# Side-chain replacements in a nanobody against a PepSY domain-containing protein

The target was a PepSY domain-containing protein, of which this sequence may be a single domain.

Target sequence: MKRLATLAIVLAAKTTGAVAQEVDEATVGKINAMLTEMQCEVDPVNIEADDGGYELDDVFCADGQYDIKLDANLAVTEKRKE

The binder was a nanobody (VHH) of 118 residues, with three variable loops, CDR1, CDR2 and CDR3.

Starting sequence: QVQLQESGGGLVQAGGSLRLSCAASGTTLSSYLVGWYRQAPGKEREFVATIGLLGVTLYADSVKGRFTISRDNAKNTVYLQMNSLKPEDTAVYYCAVRTYRDRDKYYWGQGTQVTVSS

Predicted complex (target, then binder):
């Protein structure tokens, strides 16, 4: 069946599901509040759920740009300068 | 095609103030990190200030406390308020834009001359 190329539906689901669906609006709001207190900002599309916590890519801060990892309680477990 | 136009440069005495403007066409500045850079004769272009999409600011140590970067997304313009100017601030000032991800790819303006006399 040549409908194997119709896996585009699966690819579309991957595009919509991995980042936006795993991190709810309330959690994004808490992360943004925490980042604002640290004098940082992040593009919401760069927030990913990762192993019970969160990974923030390309976080722009008043002292540089970082990749940041948070645990489930939103505590910073890693802050790596880019 | 992104086009950036700086304005507000000129001649000013030490201790004075100037406000530079960076107006964009062909794009919306609200989607970019916007920065100011400067180049004095015989020197490399150096970082001055950057403002992020949500208003986070980063300054070079040499200008911190004296310069303020701001953005007005409704006017598609970024400003650099320069106070307590020194002769060492004399340079061509450039506006530049980049995204968070692509830190090596800048779109540059044509520059505006700032001259601070002693």
């Amino acid at each position: 069946m040549k409908r194997l190329a119709t896996l585009a539906i699966v690819l579309a689901a991957k595009t919509t599901g991995a980042v936006a669906q795993e991190v709810d609006e309330a959690t994004v709001g808490k992360i943004n509040a925490m980042l604002t207190e640290m004098q940082c900002e992040v593009d919401p599309v760069n927030i990913e759920a990762d192993d019970g916590g969160y990974e923030l890519d390309d976080v722009f801060c008043a002292d540089g740009q970082y990749d940041i990892k948070l645990d489930a309680n939103l505590a910073v477990t890693e802050k790596r300068k880019e | 095609q992104v086009q950036l136009q700086e304005s507000g440069g000129g001649l000013v005495q030490a201790g004075g103030s100037l406000r530079l403007s960076c107006a964009a066409s062909g794009t919306t500045l609200s989607s970019y990190l916007v920065g100011w850079y400067r180049q004095a004769p015989g020197k490399e272009r150096e970082f001055v200030a950057t403002i992020g999409l949500l208003g986070v600011t980063l300054y070079a140590d040499s200008v911190k406390g004296r310069f303020t970067i701001s953005r007005d997304n409704a006017k598609n313009t970024v400003y650099l308020q320069m106070n307590s100017l020194k002769p060492e601030d004399t340079a061509v000032y450039y506006c530049a834009v980049r995204t968070y991800r692509d830190r090596d790819k800048y779109y540059w303006g044509q520059g505006t001359q700032v001259t601070v006399s002693s």

The site considered here comprised target residues F60, C61, G64 and Q65 in strands, and Q39, C40, E41, D43, N46, D58, A62, D63 and E82 in loops. It was an acidic surface that included an aromatic ring.

All structures and outcomes here were computed rather than measured. Residues are numbered sequentially along each chain, not by an antibody scheme. Each variant was made from the baseline, the best design up to that point, and every replacement was in the binder. The first baseline was the starting design, which the prediction could not place reliably on the target.

## L33E, V56N, Y100L and R103K

This variant changed L33 in CDR1, V56 in CDR2, and Y100 and R103 in CDR3, none of which had known target partners. It was predicted to bind more weakly than the baseline, which was retained. Its placement was also uncertain. Two hydrophobic side chains had become polar and an aromatic ring was gone, but the loss could not be traced to any one replacement.

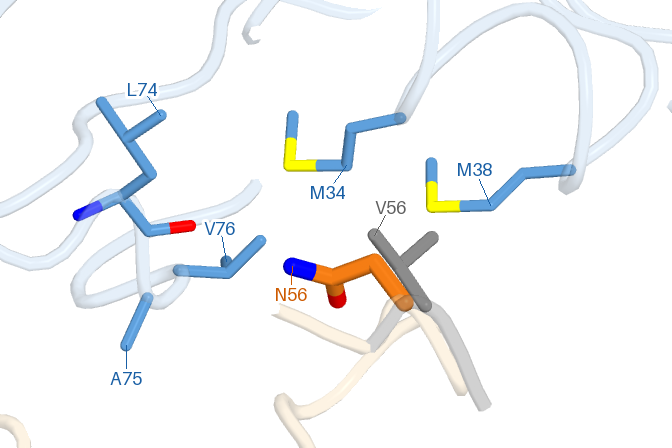
V56N near target M34, M38, L74, A75 and V76, with the old binder laid onto the new pose; in the close-ups the old side chain is gray, the new one orange and target residues blue. In every panel, a dashed line is a polar contact in that particular model; the text goes by what most predictions agree on, which may be fewer bonds.

## S31R

In CDR1, a small serine with no established contacts became a long, positively charged arginine. All told, the variant was expected to bind about as well as the baseline, and it was not adopted. R31 found no lasting partner on the target, which may be why the added charge brought no benefit near an acidic site.

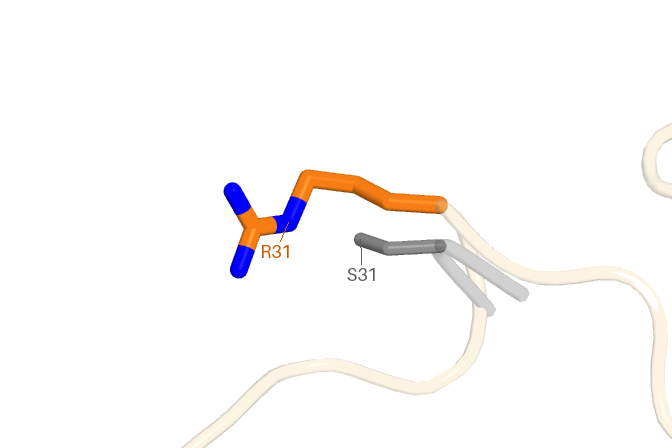
S31R, with no target residue close enough to be drawn.

## L33D, L54Y, V56M and R103Y

These replacements put an acid in CDR1, larger side chains in CDR2 and an aromatic ring in place of a CDR3 charge. The original residues had no defined contacts. The computed outcome was negative for binding, and the set was dropped. No dependable arrangement emerged; an aspartate might be unwelcome near an acidic target, but its effect was not isolated.

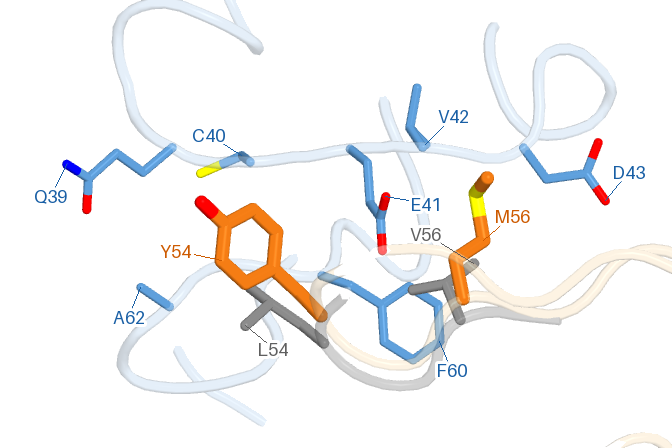
V56M and L54Y near target Q39, C40, E41, V42, D43, F60 and A62, with the old binder laid onto the new pose.

## L58F

Leucine 58 in CDR2, whose neighbours on the target were unknown, became phenylalanine. Following this replacement, the target was predicted to be bound less well, so leucine stayed. The complex remained unresolved. Both side chains are hydrophobic, which suggested that size or shape mattered here.

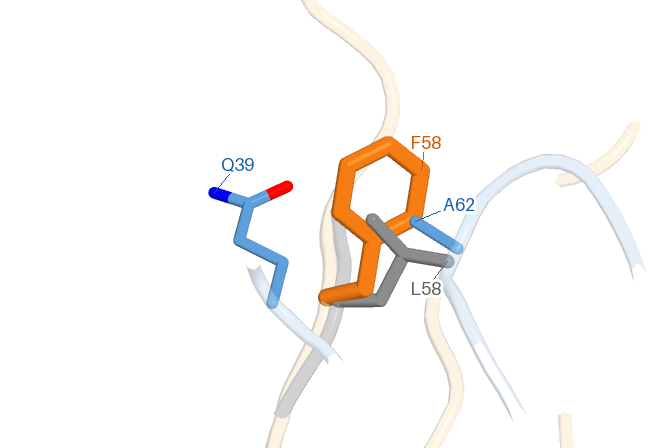
L58F near target Q39 and A62, with the old binder laid onto the new pose.

## L53F, G55S, V56I and Y100V

Three CDR2 residues grew larger while Y100 in CDR3 shrank to valine; none had an assigned partner beforehand. The variant was dropped, as its modelled binding was weaker. With no trustworthy pose, crowding in CDR2 could not be distinguished from loss of the tyrosine as a cause.

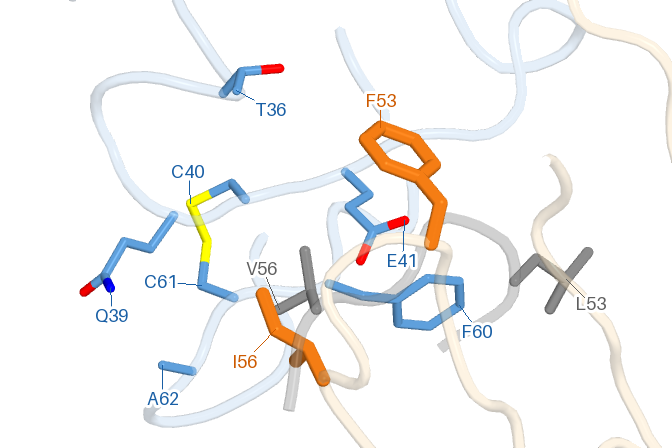
V56I and L53F near target T36, Q39, C40, E41, F60, C61 and A62.

## L53S

A CDR2 leucine of undetermined role became a small, polar serine. This binder was predicted to bind about as strongly as the baseline, which stayed in place. S53 did form hydrogen bonds with target E41, including through backbone. A hydroxyl is a suitable donor for a glutamate, but this local pairing was apparently not enough to strengthen the whole interface.

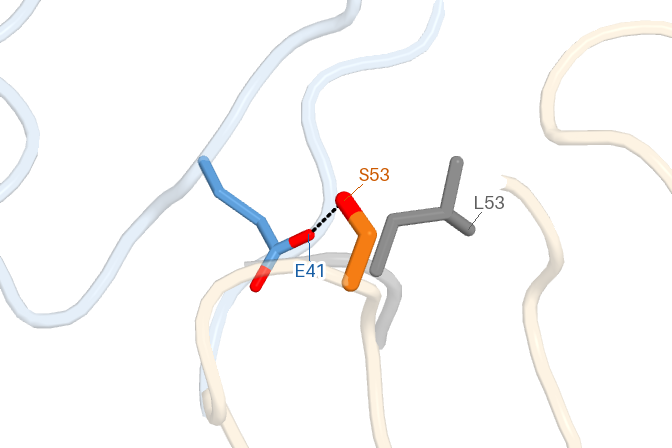
L53S beside target E41.

## Y100F

This replacement removed the hydroxyl from a CDR3 tyrosine whose contacts were undefined. Overall, predicted binding was essentially unchanged, and tyrosine was kept. The binder still lacked a settled position, so the result said little about whether the hydroxyl would matter in a well-formed complex.

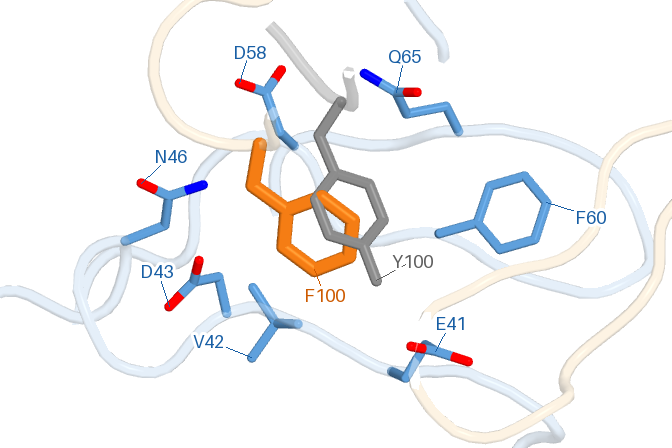
Y100F near target E41, V42, D43, N46, D58, F60 and Q65.

## L33I

Leucine 33 in CDR1, with no reliable contacts to go on, became its isomer isoleucine. Against the baseline, the computed effect on binding was unfavorable, and leucine remained. No new contacts could be assigned. Isoleucine branches closer to the backbone, so shape was a likelier cause than hydrophobicity.

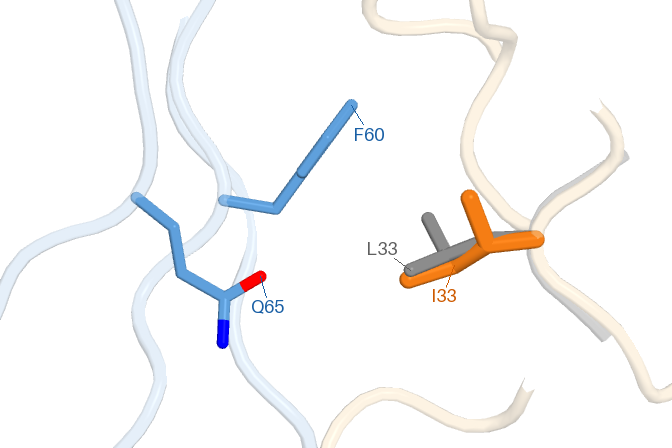
L33I near target F60 and Q65.

## L58R

Here the CDR2 leucine at 58, still without known partners, became arginine. After the replacement, the target was expected to be bound about as well as before, and the baseline stood. The pose stayed uncertain, giving no evidence that the positive charge had found a target carboxylate.

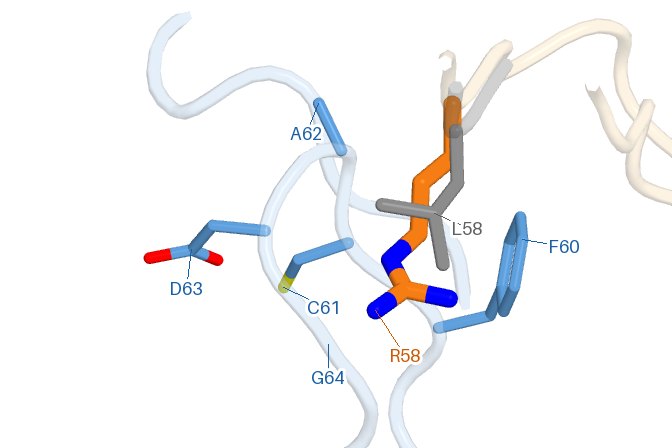
L58R near target F60, C61, A62, D63 and G64.

## G55S

A serine replaced the CDR2 glycine, which had no identified target contact. This variant was set aside, with weaker predicted binding. It gave no credible interface to inspect. Glycine can adopt backbone angles that other residues find costly, so the loop may have needed that freedom.

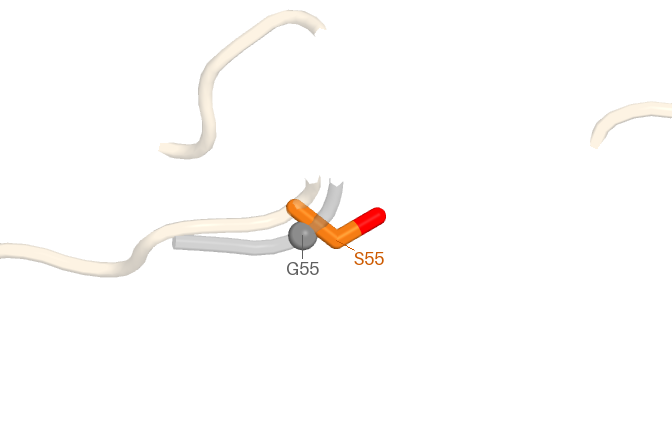
G55S, with the old binder laid onto the new pose and no target residue close enough to be drawn.

## L58K

Lysine took the place of L58 in CDR2, where the baseline offered no firm contacts. This binder was modelled to bind more weakly and was discarded. Its position on the target was unresolved, leaving the difference from arginine unexplained; positive charge alone evidently did not decide the result.

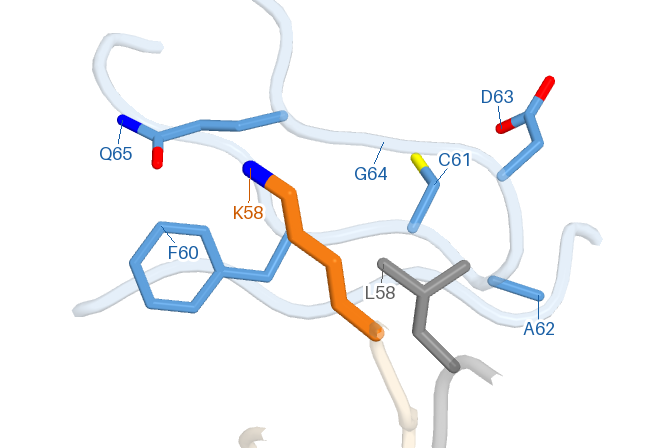
L58K near target F60, C61, A62, D63, G64 and Q65.

## G55E

Glycine 55 in CDR2, with its surroundings still undefined, became glutamate. Taken as a whole, the variant was predicted to bind more weakly, so glycine stayed. No contacts could be trusted. Since neutral serine had also fared worse, loss of backbone freedom was a more economical inference than charge repulsion.

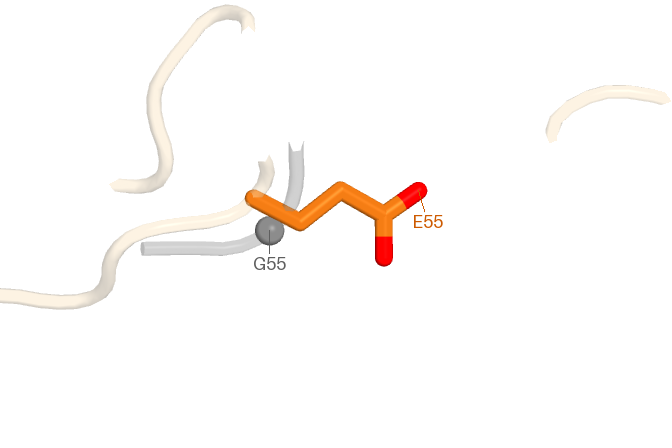
G55E, with the old binder laid onto the new pose and no target residue close enough to be drawn.

## L54I, G55P, V56L and R103K

This set reshaped three consecutive CDR2 residues and exchanged one basic CDR3 residue for another, all at positions without mapped contacts. The computed comparison went against the variant, and none of it was carried forward. Its placement was unreliable. A rigid proline at 55 fitted the earlier concern about glycine, though the other replacements could have contributed.

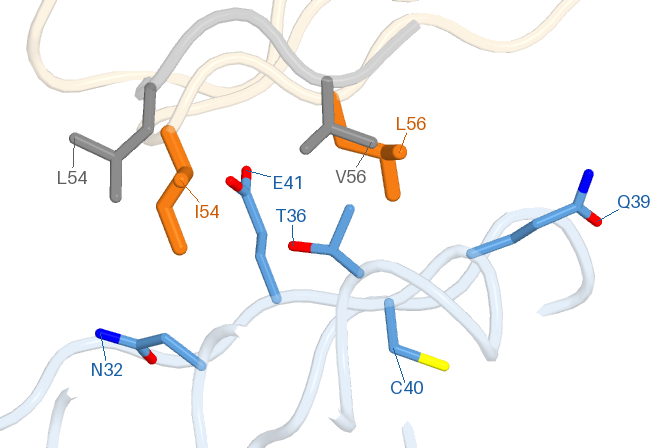
V56L and L54I near target N32, T36, Q39, C40 and E41, with the old binder laid onto the new pose.

## L58D

A short, acidic aspartate replaced L58 in CDR2, whose partners remained unknown. With this change, the target was predicted to be bound less well, and the baseline was kept. No contacts were available to explain it. None of the aromatic, basic or acidic alternatives had improved on leucine.

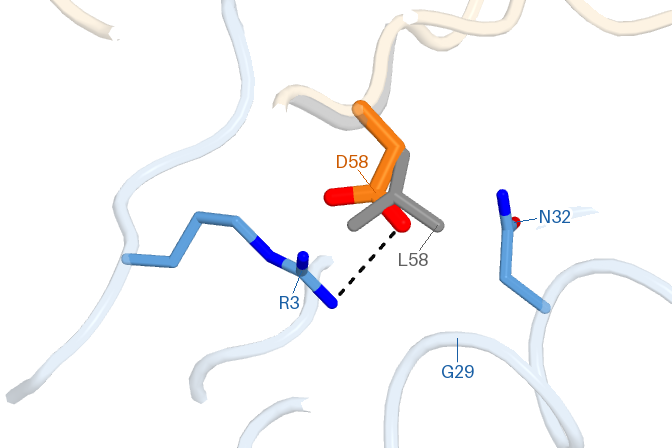
L58D near target R3, G29 and N32, with the old binder laid onto the new pose.

## V56W

The compact CDR2 valine, which had no confirmed contacts, became tryptophan. The variant was rejected on weaker computed binding. The complex was again poorly defined. The large ring may have been hard to accommodate, although polar and modestly larger residues here had also appeared only in unfavorable sets.

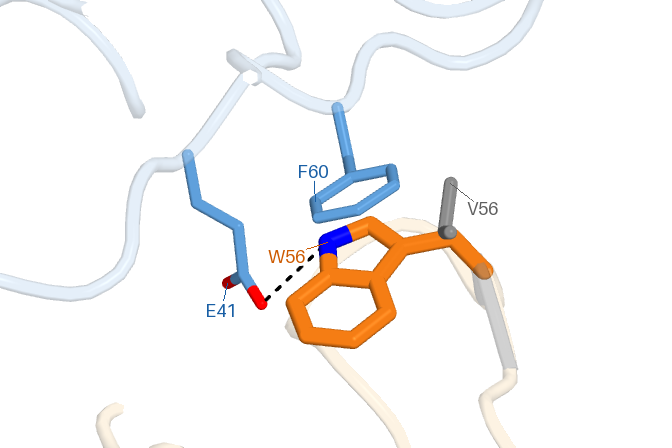
V56W near target E41 and F60, with the old binder laid onto the new pose.

## L33A, V56M, Y100F and R103Y

These replacements trimmed L33 in CDR1, lengthened V56 in CDR2, and removed a hydroxyl and a charge from CDR3. What the old residues touched was unknown. This binder was expected to bind more weakly than the baseline and was not kept. It had no reliable pose either. Y100F alone had been neutral, which pointed toward the other replacements or their combination.

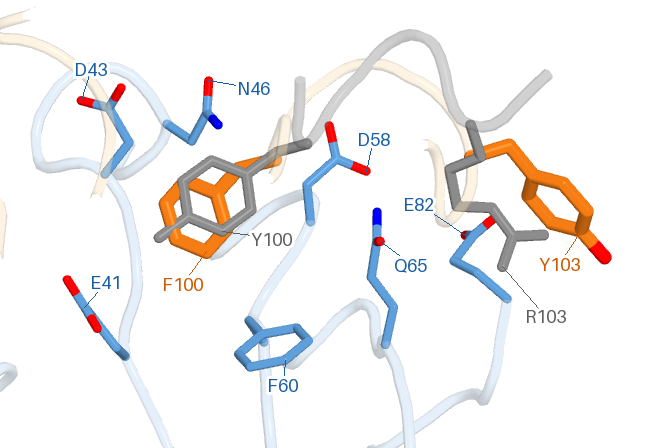
Y100F and R103Y near target E41, D43, N46, D58, F60, Q65 and E82.

## S30R, S31R, L53S and Y106L

Two CDR1 serines became arginines, L53 in CDR2 became serine, and Y106 in CDR3 became leucine. None of the original residues had established contacts. All told, the variant was predicted to bind far more strongly, and it became the baseline with all four replacements.

S53 again formed hydrogen bonds with target E41, including through backbone, while R30, R31 and L106 made no persistent target contact. S31R and L53S had each been neutral alone, and S30R and Y106L were never tested separately, so no single replacement could take the credit. The arginines may have added long-range attraction to the acidic target, and L106 may have altered how CDR3 sat, but both explanations were inferences.

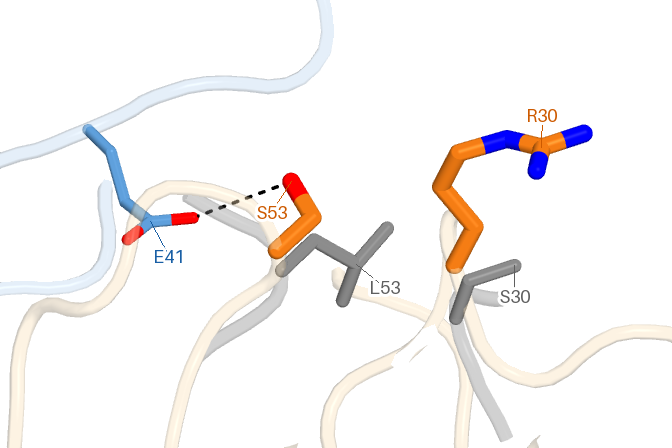
L53S and S30R, with target E41 drawn.

## K105P

In the new baseline, lysine 105 in CDR3 had no stable contact with the target; it became proline. The computed outcome was strongly positive for binding, and the replacement was carried forward.

P105 did not engage the target steadily either, and binder R103 lost its packing against target Q65. The contacts therefore did not explain the gain. Proline restricts the backbone and may have held CDR3 in a shape suited to the site. The gain came despite losing a positive charge, so charge alone was an incomplete guide.

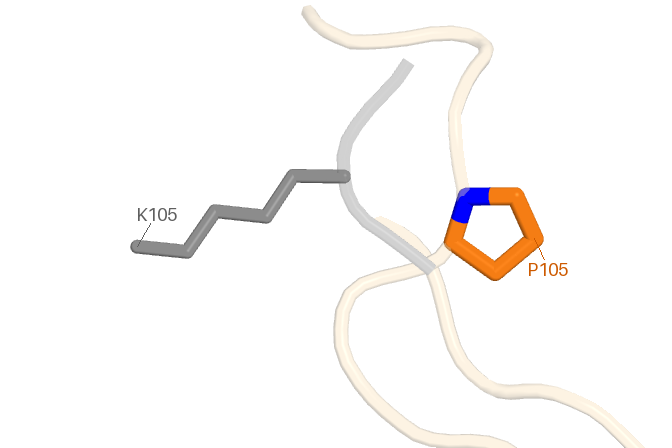
K105P, with the old binder laid onto the new pose and no target residue close enough to be drawn.

## The resulting design

The best design carried S30R, S31R, L53S, K105P and Y106L. It was predicted to bind far better than the starting nanobody, with a confidently modelled interface.

Final sequence: QVQLQESGGGLVQAGGSLRLSCAASGTTLRRYLVGWYRQAPGKEREFVATIGSLGVTLYADSVKGRFTISRDNAKNTVYLQMNSLKPEDTAVYYCAVRTYRDRDPLYWGQGTQVTVSS

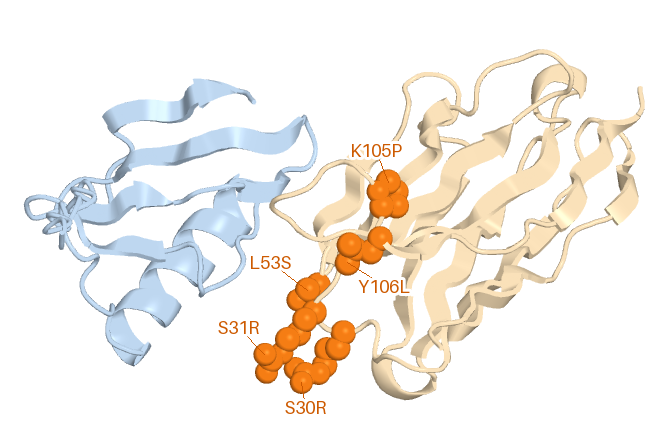
The whole final complex, with the target in pale blue, the binder in pale orange and side chains that differ from the start as orange spheres.

## What this target wants from a binder

The predictions favored an interface built around target E41 and F60. Binder S53, L54, G55 and V56 each made backbone hydrogen bonding contact with E41, and L54 also packed against it. This favored a CDR2 that kept its shape, with glycine at 55 and, in the best design, a small serine at 53.

Target F60 was covered by binder L33, T50, V56, L58 and Y100, suggesting a need for moderately sized, largely nonpolar side chains around its ring. V56 also lay against target Q39, C40, E41, C61 and A62, while L58 reached D63. In CDR3, R98 hydrogen-bonded to target Q65. Y100 hydrogen-bonded to E41, packed against E41 and D43, and made a backbone hydrogen bond with Q65. An aromatic residue suited that position, though the value of its hydroxyl was never tested in the final interface.

The predictions disfavored isoleucine at binder position 33, serine or glutamate at 55, tryptophan at 56, and phenylalanine, lysine or aspartate at 58. Those results came from a poorly placed baseline, so they agreed with the final contacts without proving their importance. Away from the contacts, the predictions favored proline at 105 and keeping R30, R31 and L106 together with S53.